User: What is the target, and where does the binder sit on it?

Advisor: The target is a transcription regulator TrmB N-terminal domain-containing protein, or possibly one domain of it. The site is mostly helical, combining exposed leucines and small side chains with polar and charged neighbours.

User: The binder is an 80-residue minibinder.

Target sequence: MLTENAQATDRIDRLPTELDSAQSKLVYLTLEATGGATVTDLSDGLNMRKLSILSVLSSLSSAGLIERTGSAYVPAN

Starting binder: PSERERLIRRYVEIGRVYVEANARELLASGVSPEEIIERVVSFLESLFRYDPARSLGREAGEEAIERAVEEARRVLARIA

How do we judge mutations to the binder?

Advisor: Each variant is compared with the reference, the best design so far. All structures and binding outcomes are computed, not measured.

User: Binder Arg6, in helix 1, touches target Ala6, while binder Phe43, in helix 2, covers target Thr30, Gly45 and Leu46. Rate arginine 6 to glutamate with phenylalanine 43 to tryptophan as positive, negative or null for affinity.

Advisor: Negative, by prediction. Trp43 keeps the same partners, but Glu6 has no lasting contact. Either that loss or the bulkier ring could be responsible.

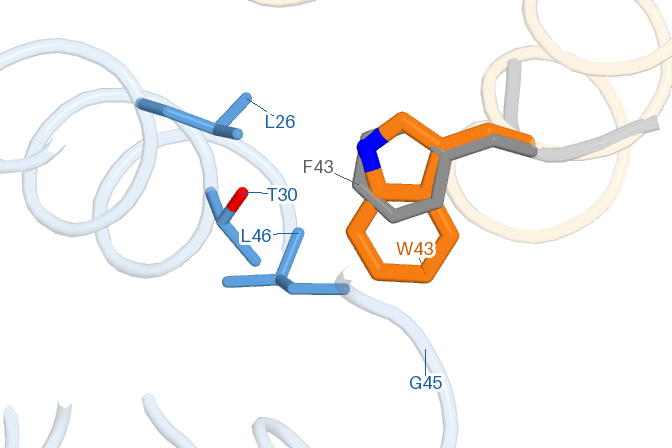
Phenylalanine 43 to tryptophan, with the old side chain gray, the new one orange, and target Leu26, Thr30, Gly45 and Leu46 blue. Each close-up shows one of several predicted models, with close polar atoms joined by dashes; the discussion ignores those that don't recur across predictions.

User: Besides Phe43 on that patch, binder Arg10 grazes target Ala8 and Thr9, and binder Leu47 grazes target Thr30, Ala33 and Thr34. Could arginine 10 to asparagine, phenylalanine 43 to serine and leucine 47 to threonine boost binding?

Advisor: No, predicted binding drops sharply. Ser43 hydrogen-bonds to the target Gly45 backbone, Thr47 meets target Thr34, and Asn10 brushes target Ala8. Small polar groups probably cannot replace the lost hydrophobic cover.

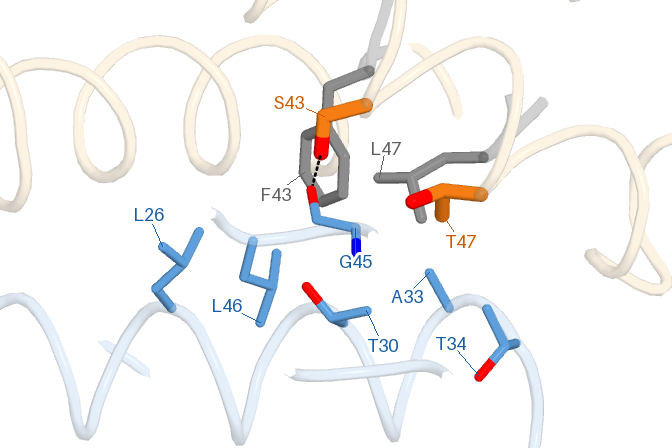
Phenylalanine 43 to serine and leucine 47 to threonine, with target Thr30, Thr34, Gly45 and Leu46.

User: Binder Pro1 has no stable partner, and binder Arg39 just reaches target Asn47. Is proline 1 to tyrosine with arginine 39 to methionine predicted to strengthen or weaken binding?

Advisor: Predicted to weaken it. Tyr1 rests on target Asn5 and Met39 on target Asn47, so the contacts do not explain the decline.

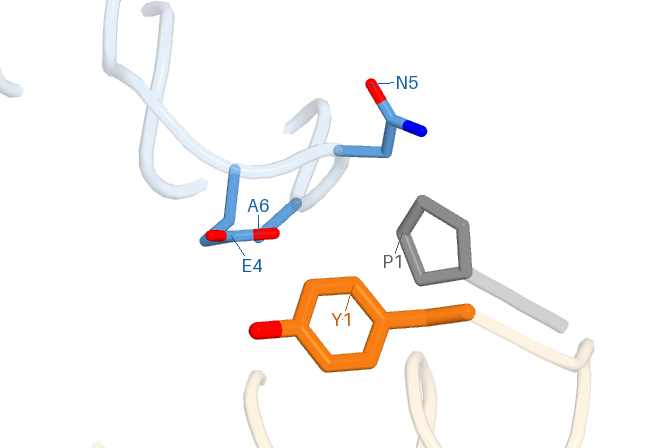
Proline 1 to tyrosine, near target Glu4, Asn5 and Ala6.

User: Binder Val17 lies against target Lys25 and Leu26, and Asp51, in a binder loop, against target Ala33. Does valine 17 to isoleucine with aspartate 51 to leucine sacrifice binding strength?

Advisor: Yes, much predicted strength is lost. Ile17 retains both partners, whereas Leu51 lets go of the target. The loop may need aspartate, although neither mutation is tested alone.

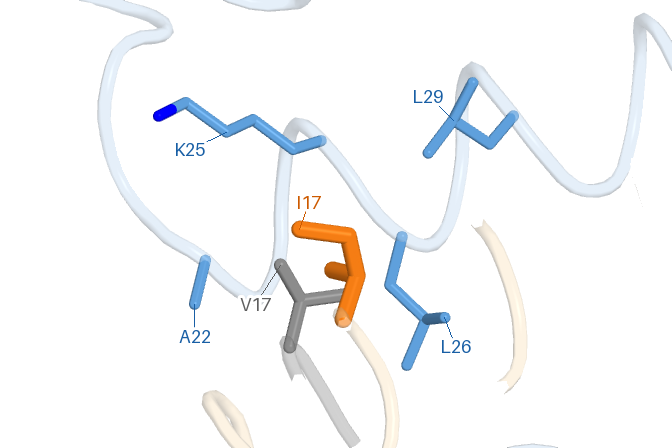
Valine 17 to isoleucine, beside target Ala22, Lys25, Leu26 and Leu29.

User: Binder Glu20 skims target Ala22, binder Ala21 sits on target Ala22 and Gln23, and binder Phe43 covers its patch. Is the variant with glutamate 20 to phenylalanine, alanine 21 to leucine and phenylalanine 43 to leucine an improvement?

Advisor: No, it is a large predicted step backward. Phe20 settles on target Ala22, and Leu43 loses target Thr30. Leu21 extends to target Leu26 while binder Tyr18 leaves that residue, suggesting that bulk at position 21 crowds a useful contact.

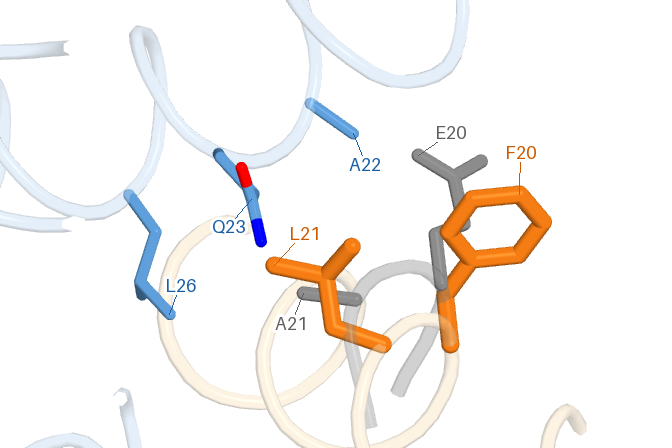
Alanine 21 to leucine and glutamate 20 to phenylalanine, with target Ala22, Gln23 and Leu26.

User: Binder Arg39 brushes target Asn47, while target Ala33 meets binder Asp51 and, faintly, Pro52. How would you rate arginine 39 to alanine, aspartate 51 to histidine and proline 52 to glutamine?

Advisor: Negative for predicted affinity. Ala39 and Gln52 have no lasting partners, and His51 only skims target Ala33. Binder Arg10 now reaches that alanine, but perhaps cannot compensate for a looser loop.

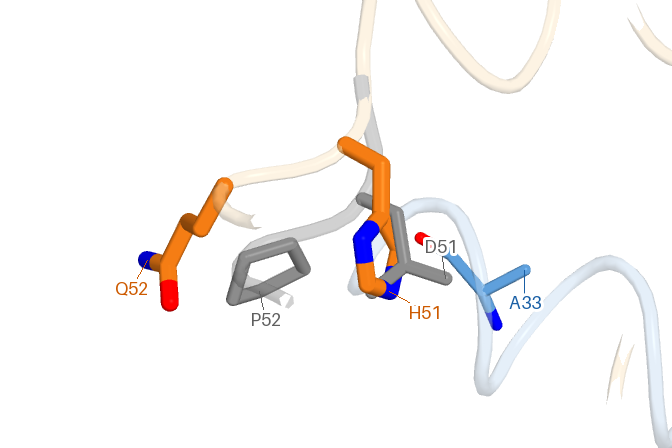
Aspartate 51 to histidine and proline 52 to glutamine, beside target Ala33.

User: Binder Glu13 and Ile14 press on target Leu29, and binder Leu26 grazes target Asn47. Could glutamate 13 to arginine, isoleucine 14 to valine and leucine 26 to phenylalanine boost binding?

Advisor: No, modelled binding falls steeply. Arg13 gains a salt bridge to target Asp13, a hydrogen bond to the target Thr9 backbone and contact with target Ile12. Both it and Val14 still meet target Leu29, while Phe26 is unengaged. Shortening Ile14 might loosen the packing, but the contacts offer no clear explanation.

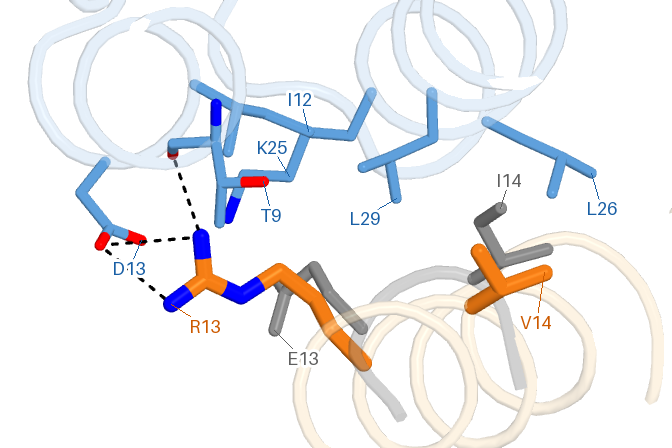
Glutamate 13 to arginine and isoleucine 14 to valine, with target Thr9, Ile12, Asp13 and Leu29.

User: Binder Arg9 has no regular partner, unlike Glu13 on target Leu29. Does arginine 9 to serine with glutamate 13 to valine strengthen or weaken binding?

Advisor: Neither; predicted binding stays about the same, and the reference stands. Ser9 remains free and Val13 keeps target Leu29, so position 13 may supply carbon surface more than charge.

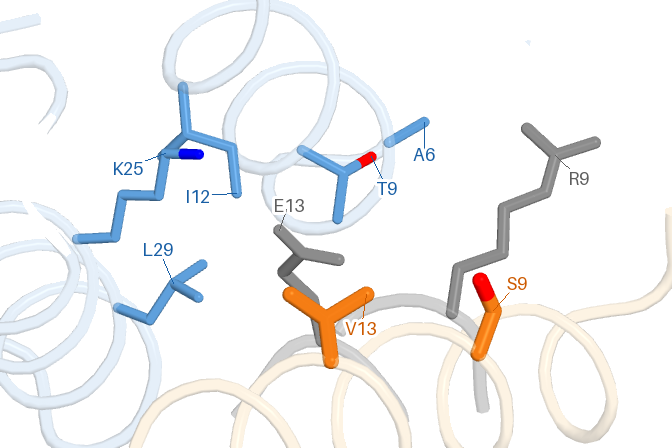
Glutamate 13 to valine and arginine 9 to serine, near target Thr9, Ile12, Lys25 and Leu29.

User: Binder Ile14 contacts target Leu29, and binder Asn22 contacts target Asn47. Does isoleucine 14 to glutamine with asparagine 22 to aspartate sacrifice strength?

Advisor: Yes, the expected loss is large. No reliable bound arrangement emerges, so new contacts cannot be assigned. Burying either a polar amide or a new charge could be costly.

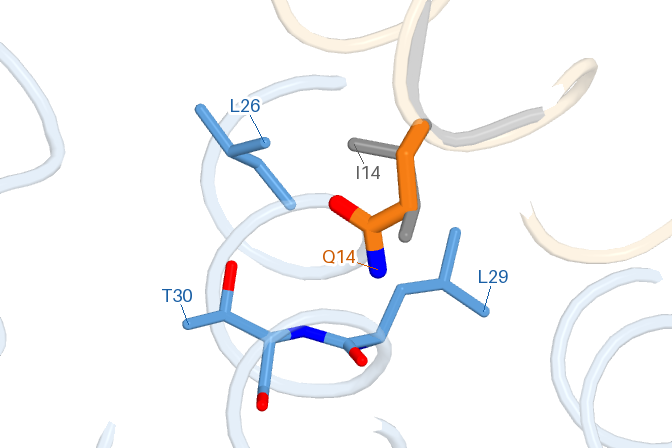
Isoleucine 14 to glutamine, overlaid on the reference pose, with target Leu26, Leu29 and Thr30.

User: Binder Pro1 and Ala53 lack lasting contacts, and Pro52 just reaches target Ala33. Do proline 1 to threonine, proline 52 to arginine and alanine 53 to asparagine improve on the reference?

Advisor: Yes, an improvement is predicted, and all three enter the new reference. Arg52 hydrogen-bonds to the target Glu32 backbone, pairs backbone to backbone with target Ala33, and lies against target Gly35. Thr1 and Asn53 remain unengaged. Arg52 is the plausible contributor, since it offers the backbone NH that proline lacks, but its effect is not isolated.

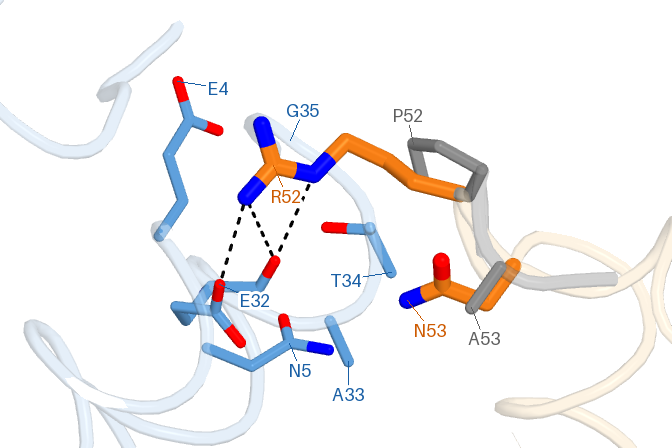
Proline 52 to arginine and alanine 53 to asparagine, with target Glu32, Ala33, Thr34 and Gly35.

User: In this reference, binder Tyr18 touches target Leu26, binder Phe43 touches target Gly45 and Leu46, and binder Asp51 touches target Ala33. Rate tyrosine 18 to leucine, phenylalanine 43 to tryptophan and aspartate 51 to phenylalanine.

Advisor: Strongly negative, by prediction. Leu18 keeps its partner and Trp43 keeps only target Leu46. Phe51 finds a patch including target Thr34, Ala37 and Asp41, but the binder shifts and its Ala21 leaves target Ala22 and Gln23. The new packing seems to come at the expense of the original fit.

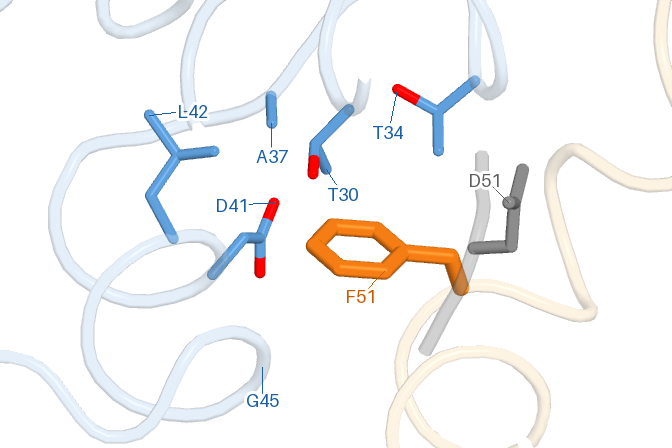
Aspartate 51 to phenylalanine, with the old binder overlaid on the new pose, near target Thr30, Thr34, Ala37 and Asp41.

User: Binder Arg6 is now unengaged, while Ile14 meets target Leu29 and Asp51 meets target Ala33. Could arginine 6 to alanine, isoleucine 14 to valine and aspartate 51 to phenylalanine boost binding?

Advisor: No, computed binding is far weaker. Ala6 stays free, Val14 keeps its partner, and Phe51 reaches target Thr34 and Ala37. The binder shifts again, separating its Ala21 from target Gln23 and its Leu47 from target Ala33. The ring at 51 may pull it out of register.

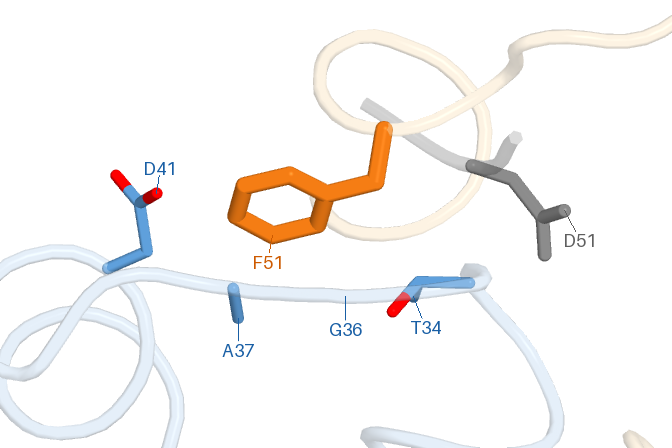
Aspartate 51 to phenylalanine, with the old binder overlaid on the new pose, near target Thr34, Gly36, Ala37 and Asp41.

User: Binder Val17 spans target Ala22, Lys25 and Leu26, binder Arg39 skims target Asn47, and binder Asp51 meets target Ala33. Do valine 17 to proline, arginine 39 to lysine and aspartate 51 to phenylalanine strengthen or weaken binding?

Advisor: They are predicted to weaken it greatly, leaving the binder's placement uncertain. Proline probably disrupts helix 1, and Phe51 may add to the damage.

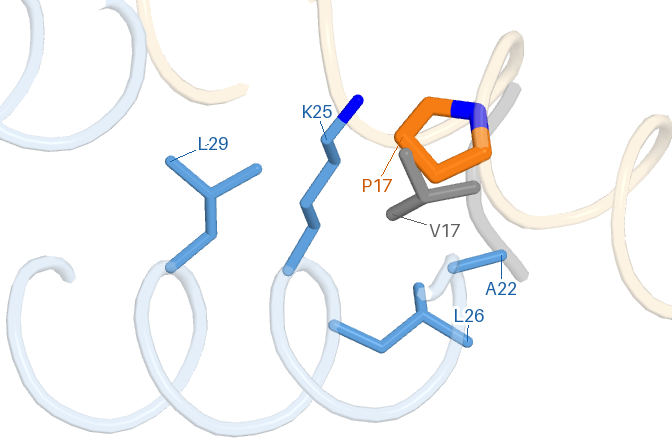
Valine 17 to proline, beside target Ala22, Lys25, Leu26 and Leu29.

User: Binder Arg6 is free, binder Glu13 touches target Leu29, and binder Leu26 now rests on target Asn47. Do arginine 6 to lysine, glutamate 13 to asparagine and leucine 26 to valine sacrifice strength?

Advisor: Yes, predicted strength declines. Lys6 stays free, Asn13 only brushes target Ile12 and Leu29, and Val26 scarcely reaches target Asn47. The shorter side chains probably cover these spots less well.

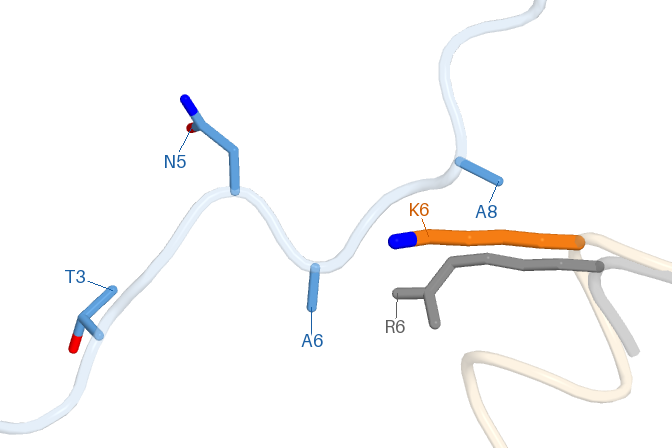
Arginine 6 to lysine, near target Thr3, Asn5, Ala6 and Ala8.

User: Binder Tyr18 lies on target Leu26, and binder Asp51 on target Ala33. Is tyrosine 18 to methionine with aspartate 51 to proline an improvement?

Advisor: No, it is a major predicted setback. Met18 keeps its partner, but Pro51 disengages. Binder Arg52 loses its backbone pairing with target Ala33, although binder Asn53 bonds there instead. Proline may reshape the loop, and losing the aromatic ring may also matter.

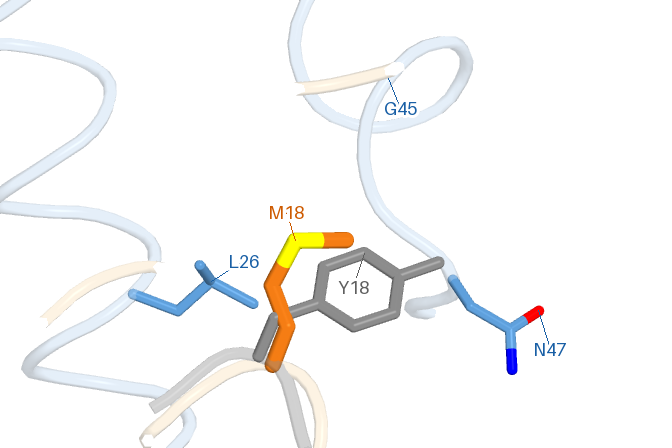
Tyrosine 18 to methionine, with target Leu26, Gly45 and Asn47.

User: Binder Arg10 forms a salt bridge with target Glu32, and binder Val17 spans target Ala22, Lys25 and Leu26. Rate arginine 10 to alanine with valine 17 to alanine.

Advisor: Null, by prediction, so the reference stands. The salt bridge disappears, Ala17 keeps only target Leu26, and binder Glu13 leaves target Leu29. These contacts appear dispensable here, perhaps partly because alanine stabilizes helices.

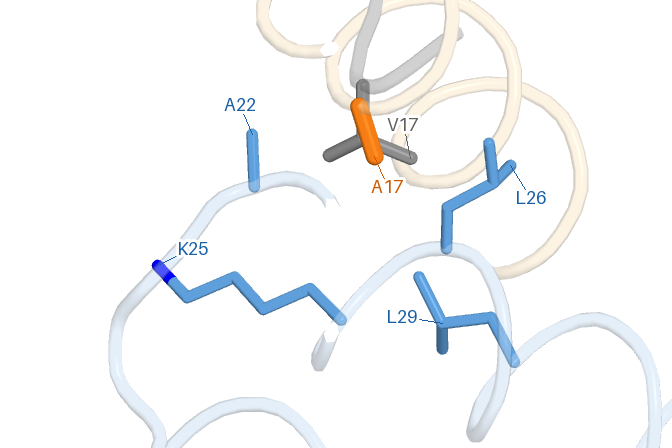
Valine 17 to alanine, beside target Ala22, Lys25, Leu26 and Leu29.

User: Binder Val17 has those same partners, and binder Leu26 rests on target Asn47. Could valine 17 to leucine with leucine 26 to phenylalanine boost binding?

Advisor: Yes, predicted binding improves, and both mutations are kept. Leu17 and Phe26 retain their predecessors' partners, while binder Tyr18 gains contact with target Leu46 and a hydrogen bond to target Asn47. Leucine suits helices better than valine and may help seat this one. Neither mutation can take sole credit, and Phe26 also appears in an earlier variant predicted to be far weaker.

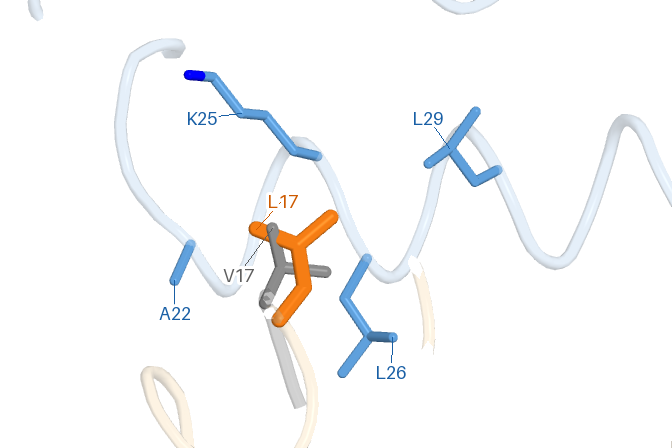
Valine 17 to leucine, beside target Ala22, Lys25, Leu26 and Leu29.

User: Which design is best overall?

Advisor: That last variant, which carries Thr1, Leu17, Phe26, Arg52 and Asn53. It is predicted to bind far better than the start, with a confidently modelled interface.

Final binder: TSERERLIRRYVEIGRLYVEANAREFLASGVSPEEIIERVVSFLESLFRYDRNRSLGREAGEEAIERAVEEARRVLARIA

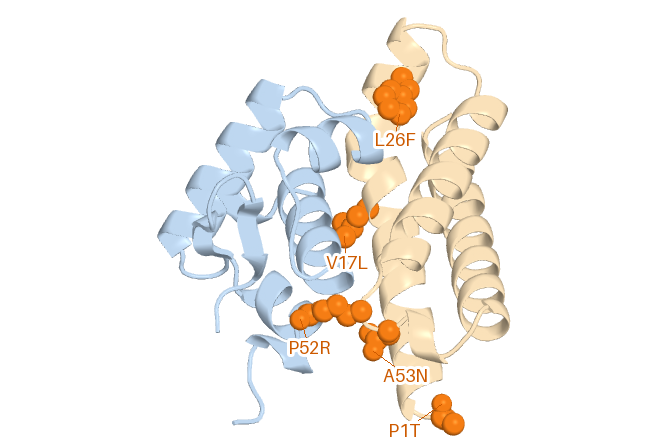
The final complex, with the target pale blue, the binder pale orange and side chains that differ from the start as orange spheres.

User: What does this target want from a binder?

Advisor: The predictions favor a hydrophobic helix face over target Leu26 and Leu29, built from binder Ile14, Leu17 and Tyr18, with a small Ala21 against target Ala22 and Gln23. Binder position 13 accepts glutamate or valine, and position 17 tolerates alanine. From helix 2, they favor aromatic Phe43 over target Thr30, Gly45 and Leu46, with the binder's nonpolar Leu47 alongside.

At one edge, binder Tyr18 and Phe26 meet target Asn47, binder Asn22 hydrogen-bonds to the target Leu46 backbone, and binder Glu25 pairs with target Arg49. At the other, the favored loop keeps Asp51 and uses Arg52 for hydrogen bonds to the target backbone and a salt bridge with target Glu32.

Because the mutations come in groups, the cautions are inferences. The predictions disfavor bulk at binder position 21, proline at 17, small polar residues at 43 and 47, and replacing Ile14, Tyr18 or Asp51. They favor preserving the helices' fit over gaining contacts that displace it.